A phenylalanine on one helix of BrxF, with an arginine about a turn away, marked one end of this binding site, which ran across neighboring helices to an acidic loop. The target was the BREX-3 system P-loop-containing protein BrxF from Clostridia, and the binder was a 72-residue minibinder. All structures and effects here came from calculation, not experiment.

Target: MKEKVMGATFKFSSMNKVEIEKLMKPLILCVRQDKITSYISEYNVLSVNGLLSKNLLRYEFDKRSIFITDEFNKIIDNINDPILIKDFEILFDPAFQLDVLKLFIMANRKKRVTVLWCGKYKNGRLIFAEPEYEDYKSYNISDYDISCIV

Starting binder: MDKEAFEFKLKIEVKLFEALEDYKDGKITKEELIKELEKIKEEVKENKELLKKYSKDLYNWVKSVLESFKKE

Predicted complex (target, then binder):
């Protein structure tokens, strides 16, 4: 049983920058990038798909799921904080069987991380894709130590 | 497990990444980048059936990137 404060959701339109910066991290942004440009202007941007795919192609197919977390963490290690993580759809491939939010939480223990969510928010859940797709995922925000901005 | 689709997805992501990095580094011109992006777009188009079970529309993603450079 968890006894600590769990994840929460906040409306972007009702918060200023100072309030947002005080929230528990990692910060998960479910707001269009053009709405938050001034807010994230000082972040070092990590676009995940291409760089991680390049690193994973060095492995045989069956080894990639074993090493994906290590390769992701190596990428994080090479980027100065604060980091904005975007373009990470490949993490949801069913071959990896990853808890992607947990991956971001662990990264935030090393460096300040904000995530531009590549899916949607609905009814207290962070969602990637739709149920008919092989890479569909749905996360209950309250189960994770995150702050979700919608 | 759909090994062929997974491999194709990774290869397309790498081709796109490397083309953009080559342009950023001055190794290719904007015109050469556009030509490479057109090739990638056609490769994805020819393989759309392979990818239909996955949510990300790689064809439209590559098309969007290509269009951003055609506008400036």

Each candidate added mutations to the working design, the best so far, and was compared with it.

## Candidate 1: K3R/E18D

Binder K3 rested on target F61, and E18 formed a salt bridge with target K54. Predicted binding was essentially unchanged, so the starting design stayed. Both contacts survived these charge-conserving swaps, and R3 added a salt bridge to target D62 without evident benefit.

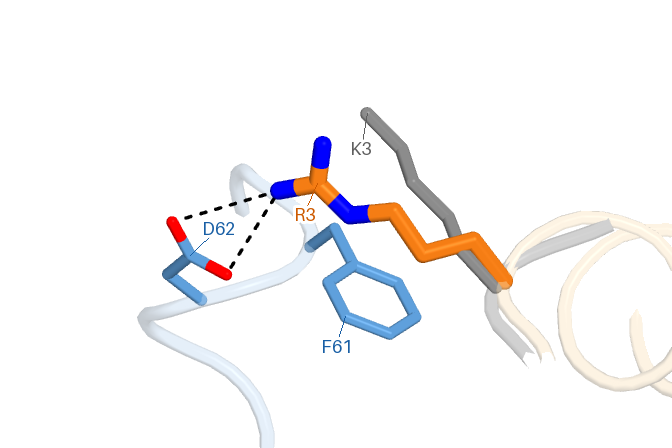
K3R near target F61 and D62, with the old side chain gray, the new one orange and target residues blue. Throughout, dashed lines are the polar contacts of just the one model drawn; the text follows the consensus of the predictions, so the two can differ.

## Candidate 2: L10H/K56H

L10 lay against target S53, L57 and R64, and K56 against target E89. The calculation strongly disfavored the pair. H10 hydrogen-bonded to target S53 and reached I90 and F96, but left R64. Burying a polar ring among hydrophobic residues was probably costly, though the loop changed too: H56 gained a backbone hydrogen bond to target D135 while S55 lost a bond there.

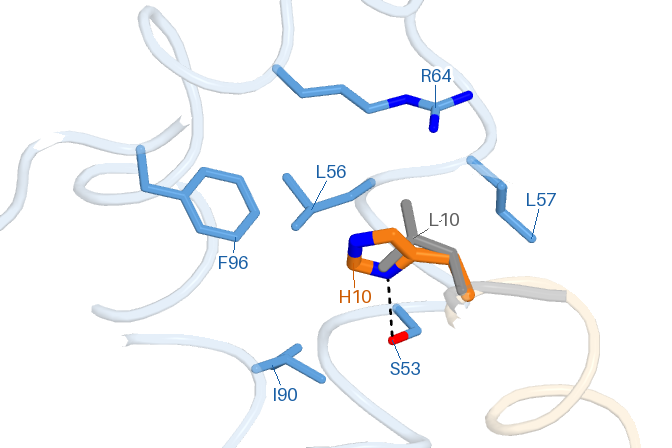
L10H among target S53, L57, R64, I90 and F96.

## Candidate 3: F17Y/W61Y

F17 covered target G50, L51 and K54, while binder W61 had no lasting contact. Predicted binding improved, and this became the working design. Y17 kept only target G50 and L51, and Y61 still made no steady contact, so the contacts did not explain the gain.

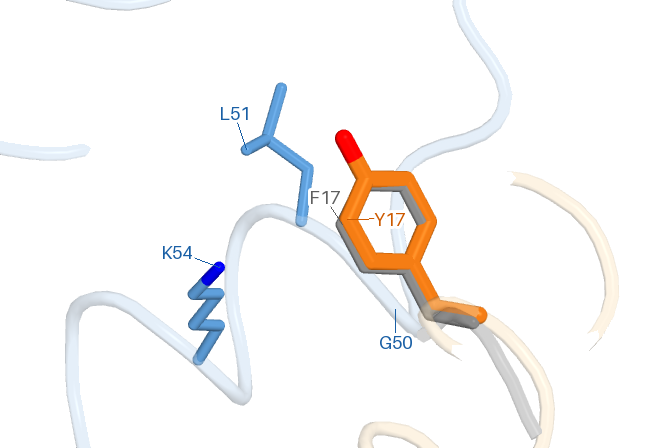
F17Y beside target G50, L51 and K54.

## Candidate 4: K52Q/Y54P/K56Y

Binder K52 grazed target Y133, Y54 lay on target E134 and D135, and K56 met target E89. By the model, this candidate was much less likely to bind. Y56 held its contact, but Q52 made none, P54 only brushed target Y133, and binder K53 lost its backbone hydrogen bond to target E134. Proline probably distorted the loop as well as removing an aromatic surface.

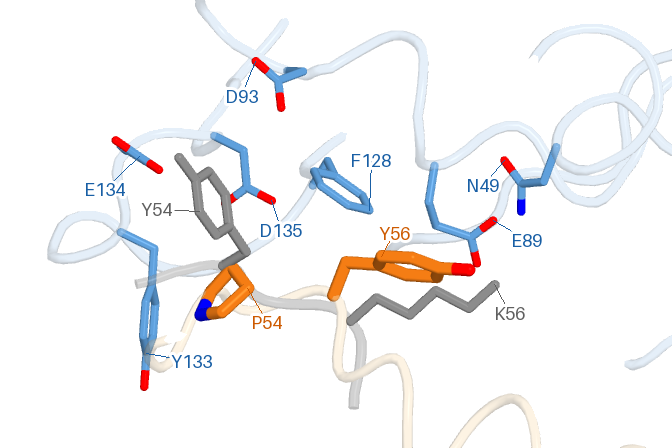
Y54P/K56Y near target E89, Y133, E134 and D135.

## Candidate 5: F6Y/E7D/Y17R

F6 sat among target F61, R64, D93 and F96, E7 paired with target R64, and Y17 covered target G50 and L51. The combination was computed to be unfavorable. D7 and R17 retained those partners, while Y6 hydrogen-bonded to the backbone of target A95 but left R64 and F96. The hydroxyl may have pulled the ring out of position.

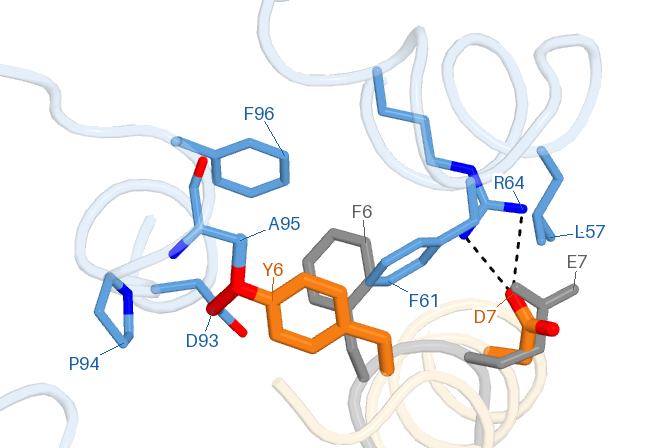
F6Y/E7D near target F61, R64, D93, A95 and F96.

## Candidate 6: E13L/K56F

E13 touched target N49, and K56 touched target E89. The calculation favored these mutations, and both were carried forward. L13 additionally reached target I90, F56 gained a backbone hydrogen bond to target D135 as S55 lost a bond there, and binder Y61 now hydrogen-bonded to target N49. Replacing charges with hydrophobic side chains plausibly improved packing, though neither mutation was tested alone.

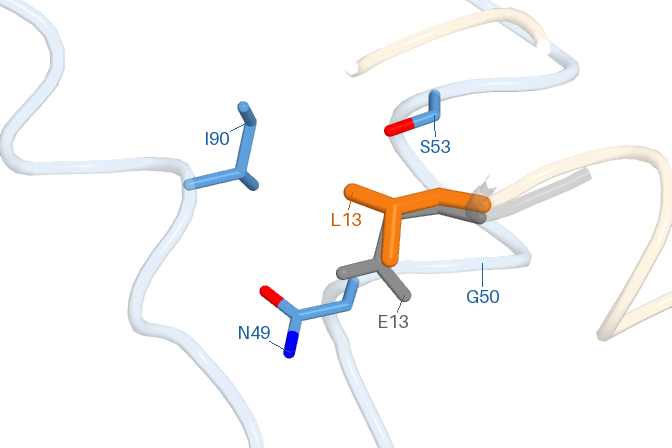
E13L beside target N49 and I90.

## Candidate 7: K39D/Y54R

Binder K39 had no steady target contact, whereas Y54 lay across target P94, E134 and D135. Predicted binding fell sharply. Yet R54 formed salt bridges with target D93 and E134, and D39 stayed off the interface. Exposed ion pairs may have been a poor substitute for the ring, or the charge reversal at 39 may have unsettled the binder.

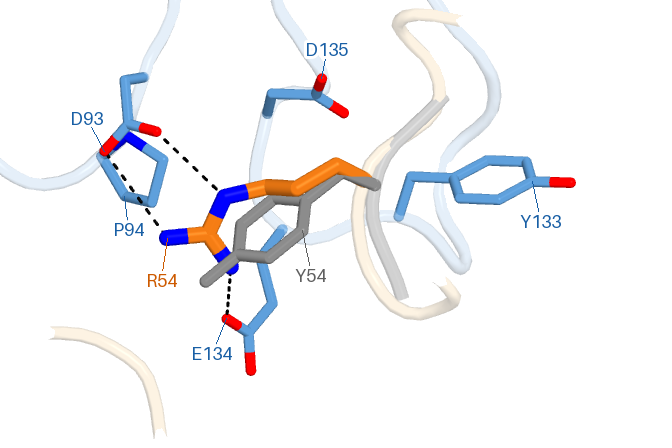
Y54R near target D93, P94, E134 and D135.

## Candidate 8: F6Y/E18A

F6 nestled among target F61, R64, D93, A95 and F96, and E18 paired with target K54. The model made this candidate less likely to bind. Y6 lost target D93, and A18 could not form the salt bridge. Either loss might have been responsible.

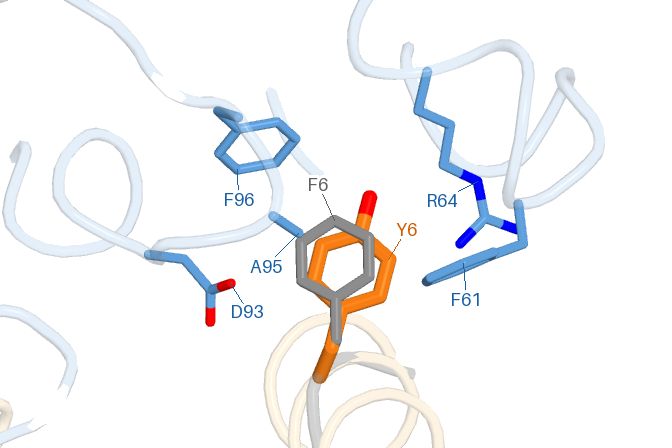
F6Y among target F61, R64, D93, A95 and F96.

## Candidate 9: K9S/Y17W

K9 formed a salt bridge with target D93, and Y17 rested on target G50, L51 and K54. The pair was computed to be very unfavorable. S9 made no lasting contact, W17 left target K54, and binder F6 and L13 also lost packing. The missing ion pair and bulkier ring may have shifted the whole first helix.

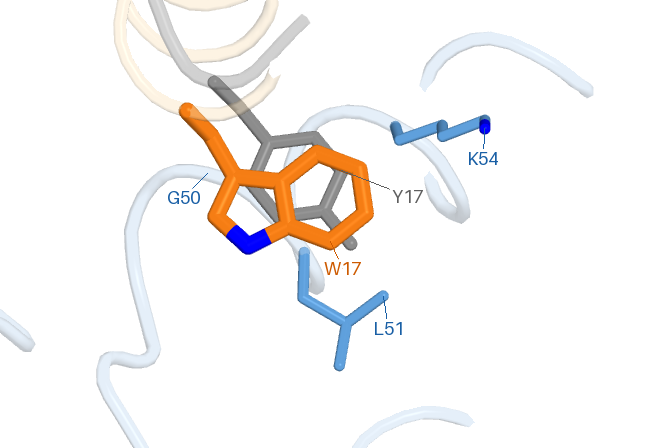
Y17W beside target G50, L51 and K54.

## Candidate 10: E7D/Y17D/E18N

E7 paired with target R64, Y17 covered target G50, L51 and K54, and E18 paired with that same lysine. Predicted binding was reduced. D7 kept its salt bridge, D17 and binder E21 formed new ones with target K54, and N18 hydrogen-bonded to it. These polar contacts apparently did not make up for losing the ring over target L51.

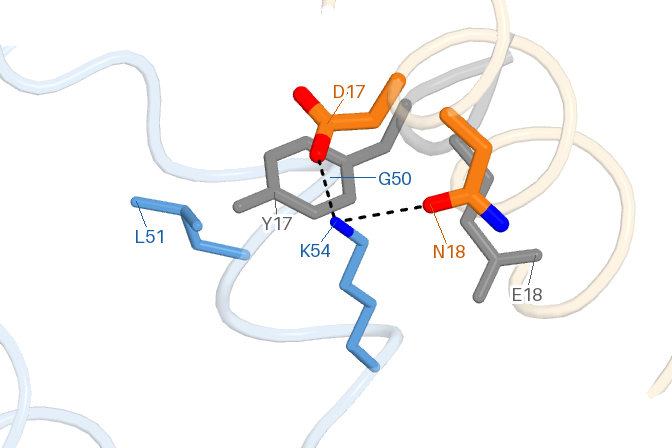
Y17D/E18N near target G50, L51 and K54.

## Candidate 11: K53Y/S55N/F56K

Binder K53 lay on target E134, S55 on target A129 and Y133, and F56 on target E89, each also making a backbone hydrogen bond to the acidic loop. The calculation heavily disfavored this candidate. Y53 and N55 kept their backbone bonds, but K56 lost its own and merely skimmed target Y133. Binder Y61 also lost its bond to target N49. Since lysine had reached target E89 in earlier designs, the combined changes probably rearranged the loop.

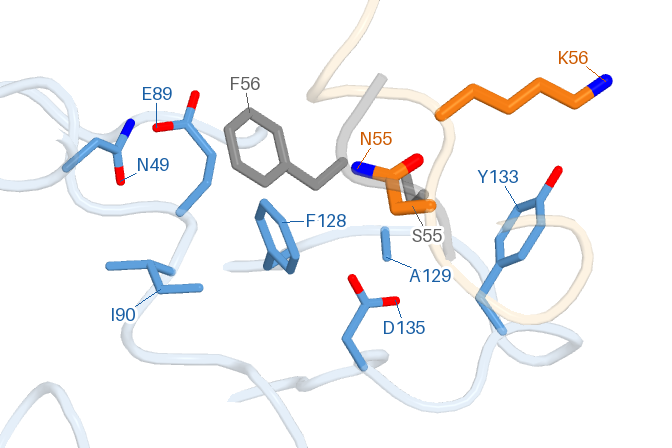
S55N/F56K near target E89, F128, A129, Y133 and D135.

## Candidate 12: V14A/E18D/S55G

V14 contacted target S53, K54 and L57, E18 paired with target K54, and S55 touched target A129 and Y133. The result was more likely to bind, by the model, and became the working design. A14 touched only target K54, D18 both packed and paired with it, and G55 kept just the backbone bond to target D135. Binder K11 and L13 gained target L57 and S53, respectively, suggesting that smaller side chains let the helix settle closer.

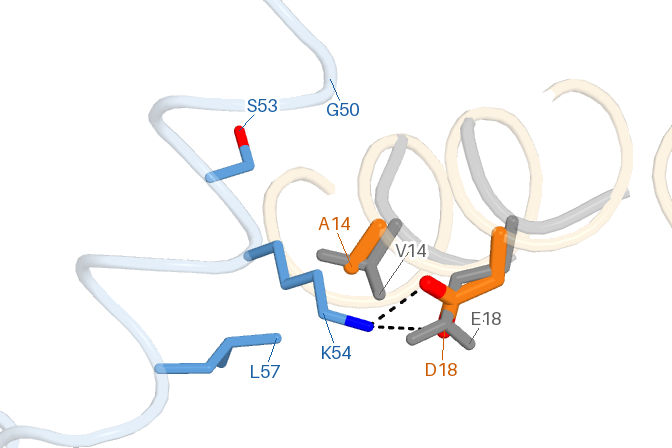
V14A/E18D beside target S53, K54 and L57.

## Candidate 13: K3R/F6L/G55S

K3 touched target F61, F6 filled the adjoining patch, and G55 bonded through its backbone to target D135. The calculation had no real preference, and the working design stood. R3 again paired with target D62, S55 regained target A129 and Y133, and L6 kept target F61, D93 and F96. An aromatic ring at 6 therefore seemed dispensable in this setting.

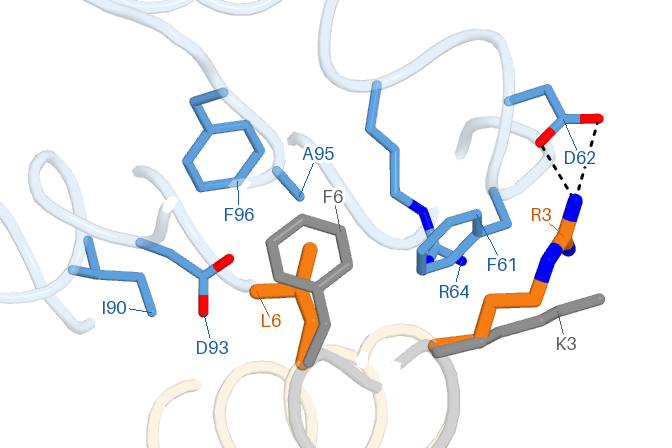
F6L/K3R near target F61, D62, D93 and F96.

## Candidate 14: F6I/L10A/G55W

F6 occupied the patch by target F61, L10 met target S53, L57, R64 and I90, and G55 held target D135. Predicted binding was greatly reduced. The model could not place the binder reliably, so any explanation was tentative: alanine may have hollowed out the interface, isoleucine fitted poorly, or tryptophan crowded the loop.

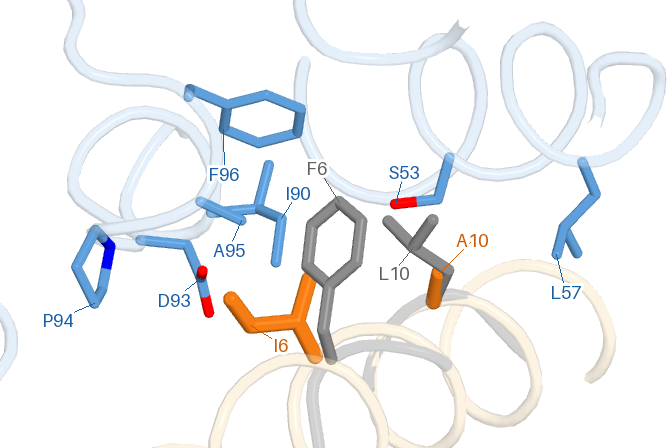
F6I/L10A laid onto the earlier design's pose, near target S53, L57, I90 and F96.

## Candidate 15: F6H/E7K

F6 contacted target F61, R64, D93, A95 and F96, and E7 paired with target R64. Predicted binding stayed about level, and neither mutation was kept. H6 preserved that packing and hydrogen-bonded to target R64 and D93, while K7 hardly reached the arginine. The new bonds may have offset the lost salt bridge, or that bridge mattered little.

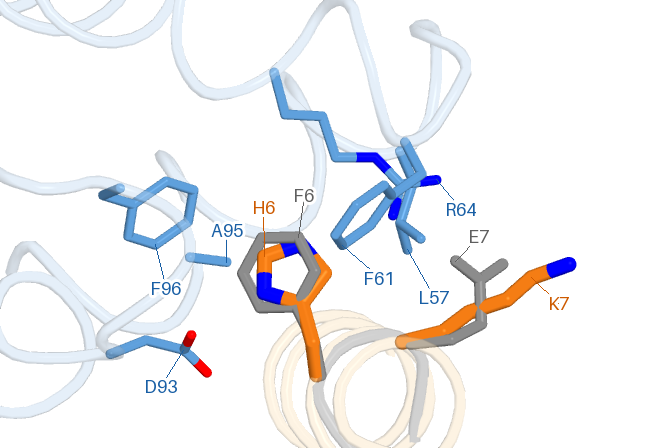
F6H/E7K near target F61, R64, D93 and F96.

## Candidate 16: K9R/Y17Q/F56Y

K9 paired with target D93, Y17 covered target G50, L51 and K54, and F56 lay on target E89 and I90. These mutations were disfavored by the calculation. R9 kept the salt bridge, and Q17 added a hydrogen bond to the backbone of target L51. Y56 left target I90 and took over Y61's bond to target N49. Trading hydrophobic surface for polar contacts was the likely cost.

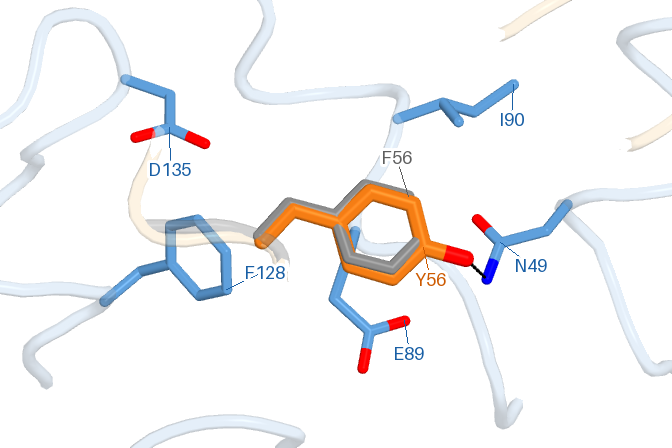
F56Y near target N49, E89, I90 and D135.

## Candidate 17: F6Y/G55V

F6 sat between target F61 and D93, and G55 bonded to target D135. The change was computed to be unfavorable. Y6 again lost target D93, and although V55 reached target A129 and Y133, binder F56 slipped off target I90. The hydroxyl, the branched valine or both probably disturbed the fit.

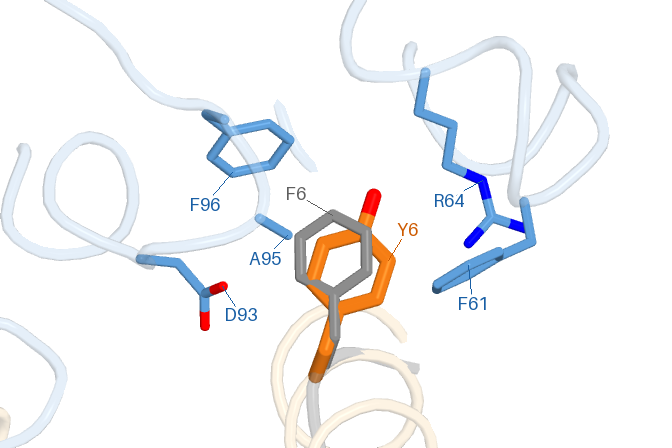
F6Y beside target F61, R64, D93, A95 and F96.

## What the predictions favored

Candidate 12 was the best overall, with a confidently modelled interface and predicted binding far above that of the start. It carried E13L/V14A/F17Y/E18D/S55G/K56F/W61Y.

Final binder: MDKEAFEFKLKILAKLYDALEDYKDGKITKEELIKELEKIKEEVKENKELLKKYGFDLYNYVKSVLESFKKE

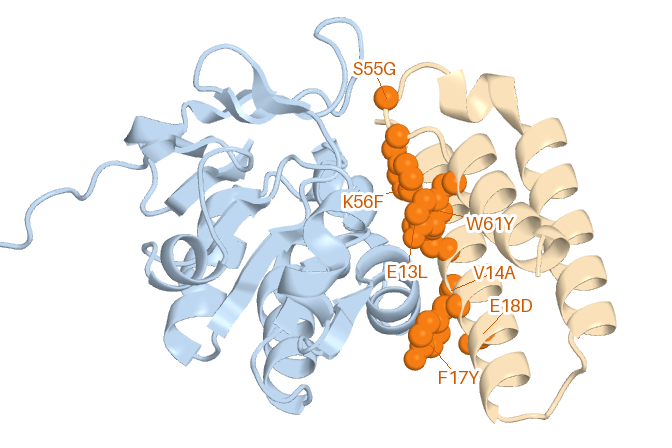
The final complex, with the target pale blue, the binder pale orange and side chains that differ from the start as orange spheres.

Because mutations came in groups, single-position preferences remained inferences. Along the binder's first helix, the predictions favored leucines at 10 and 13 against target S53 and I90, a small residue at 14, and tyrosine at 17 over target G50 and L51. Position 6, by target F61 and F96, accommodated phenylalanine, leucine or histidine. Lysine at 9 and an acid at 18 complemented target D93 and K54.

In the binder's loop, they favored backbone hydrogen bonds to target E134 and D135, tyrosine at 54, glycine or serine at 55, and phenylalanine at 56, with Y61 nearby bonding to target N49. They argued against tyrosine at 6, histidine or alanine at 10, larger residues at 55, and giving up the tyrosines at 17 or 54, even for new salt bridges.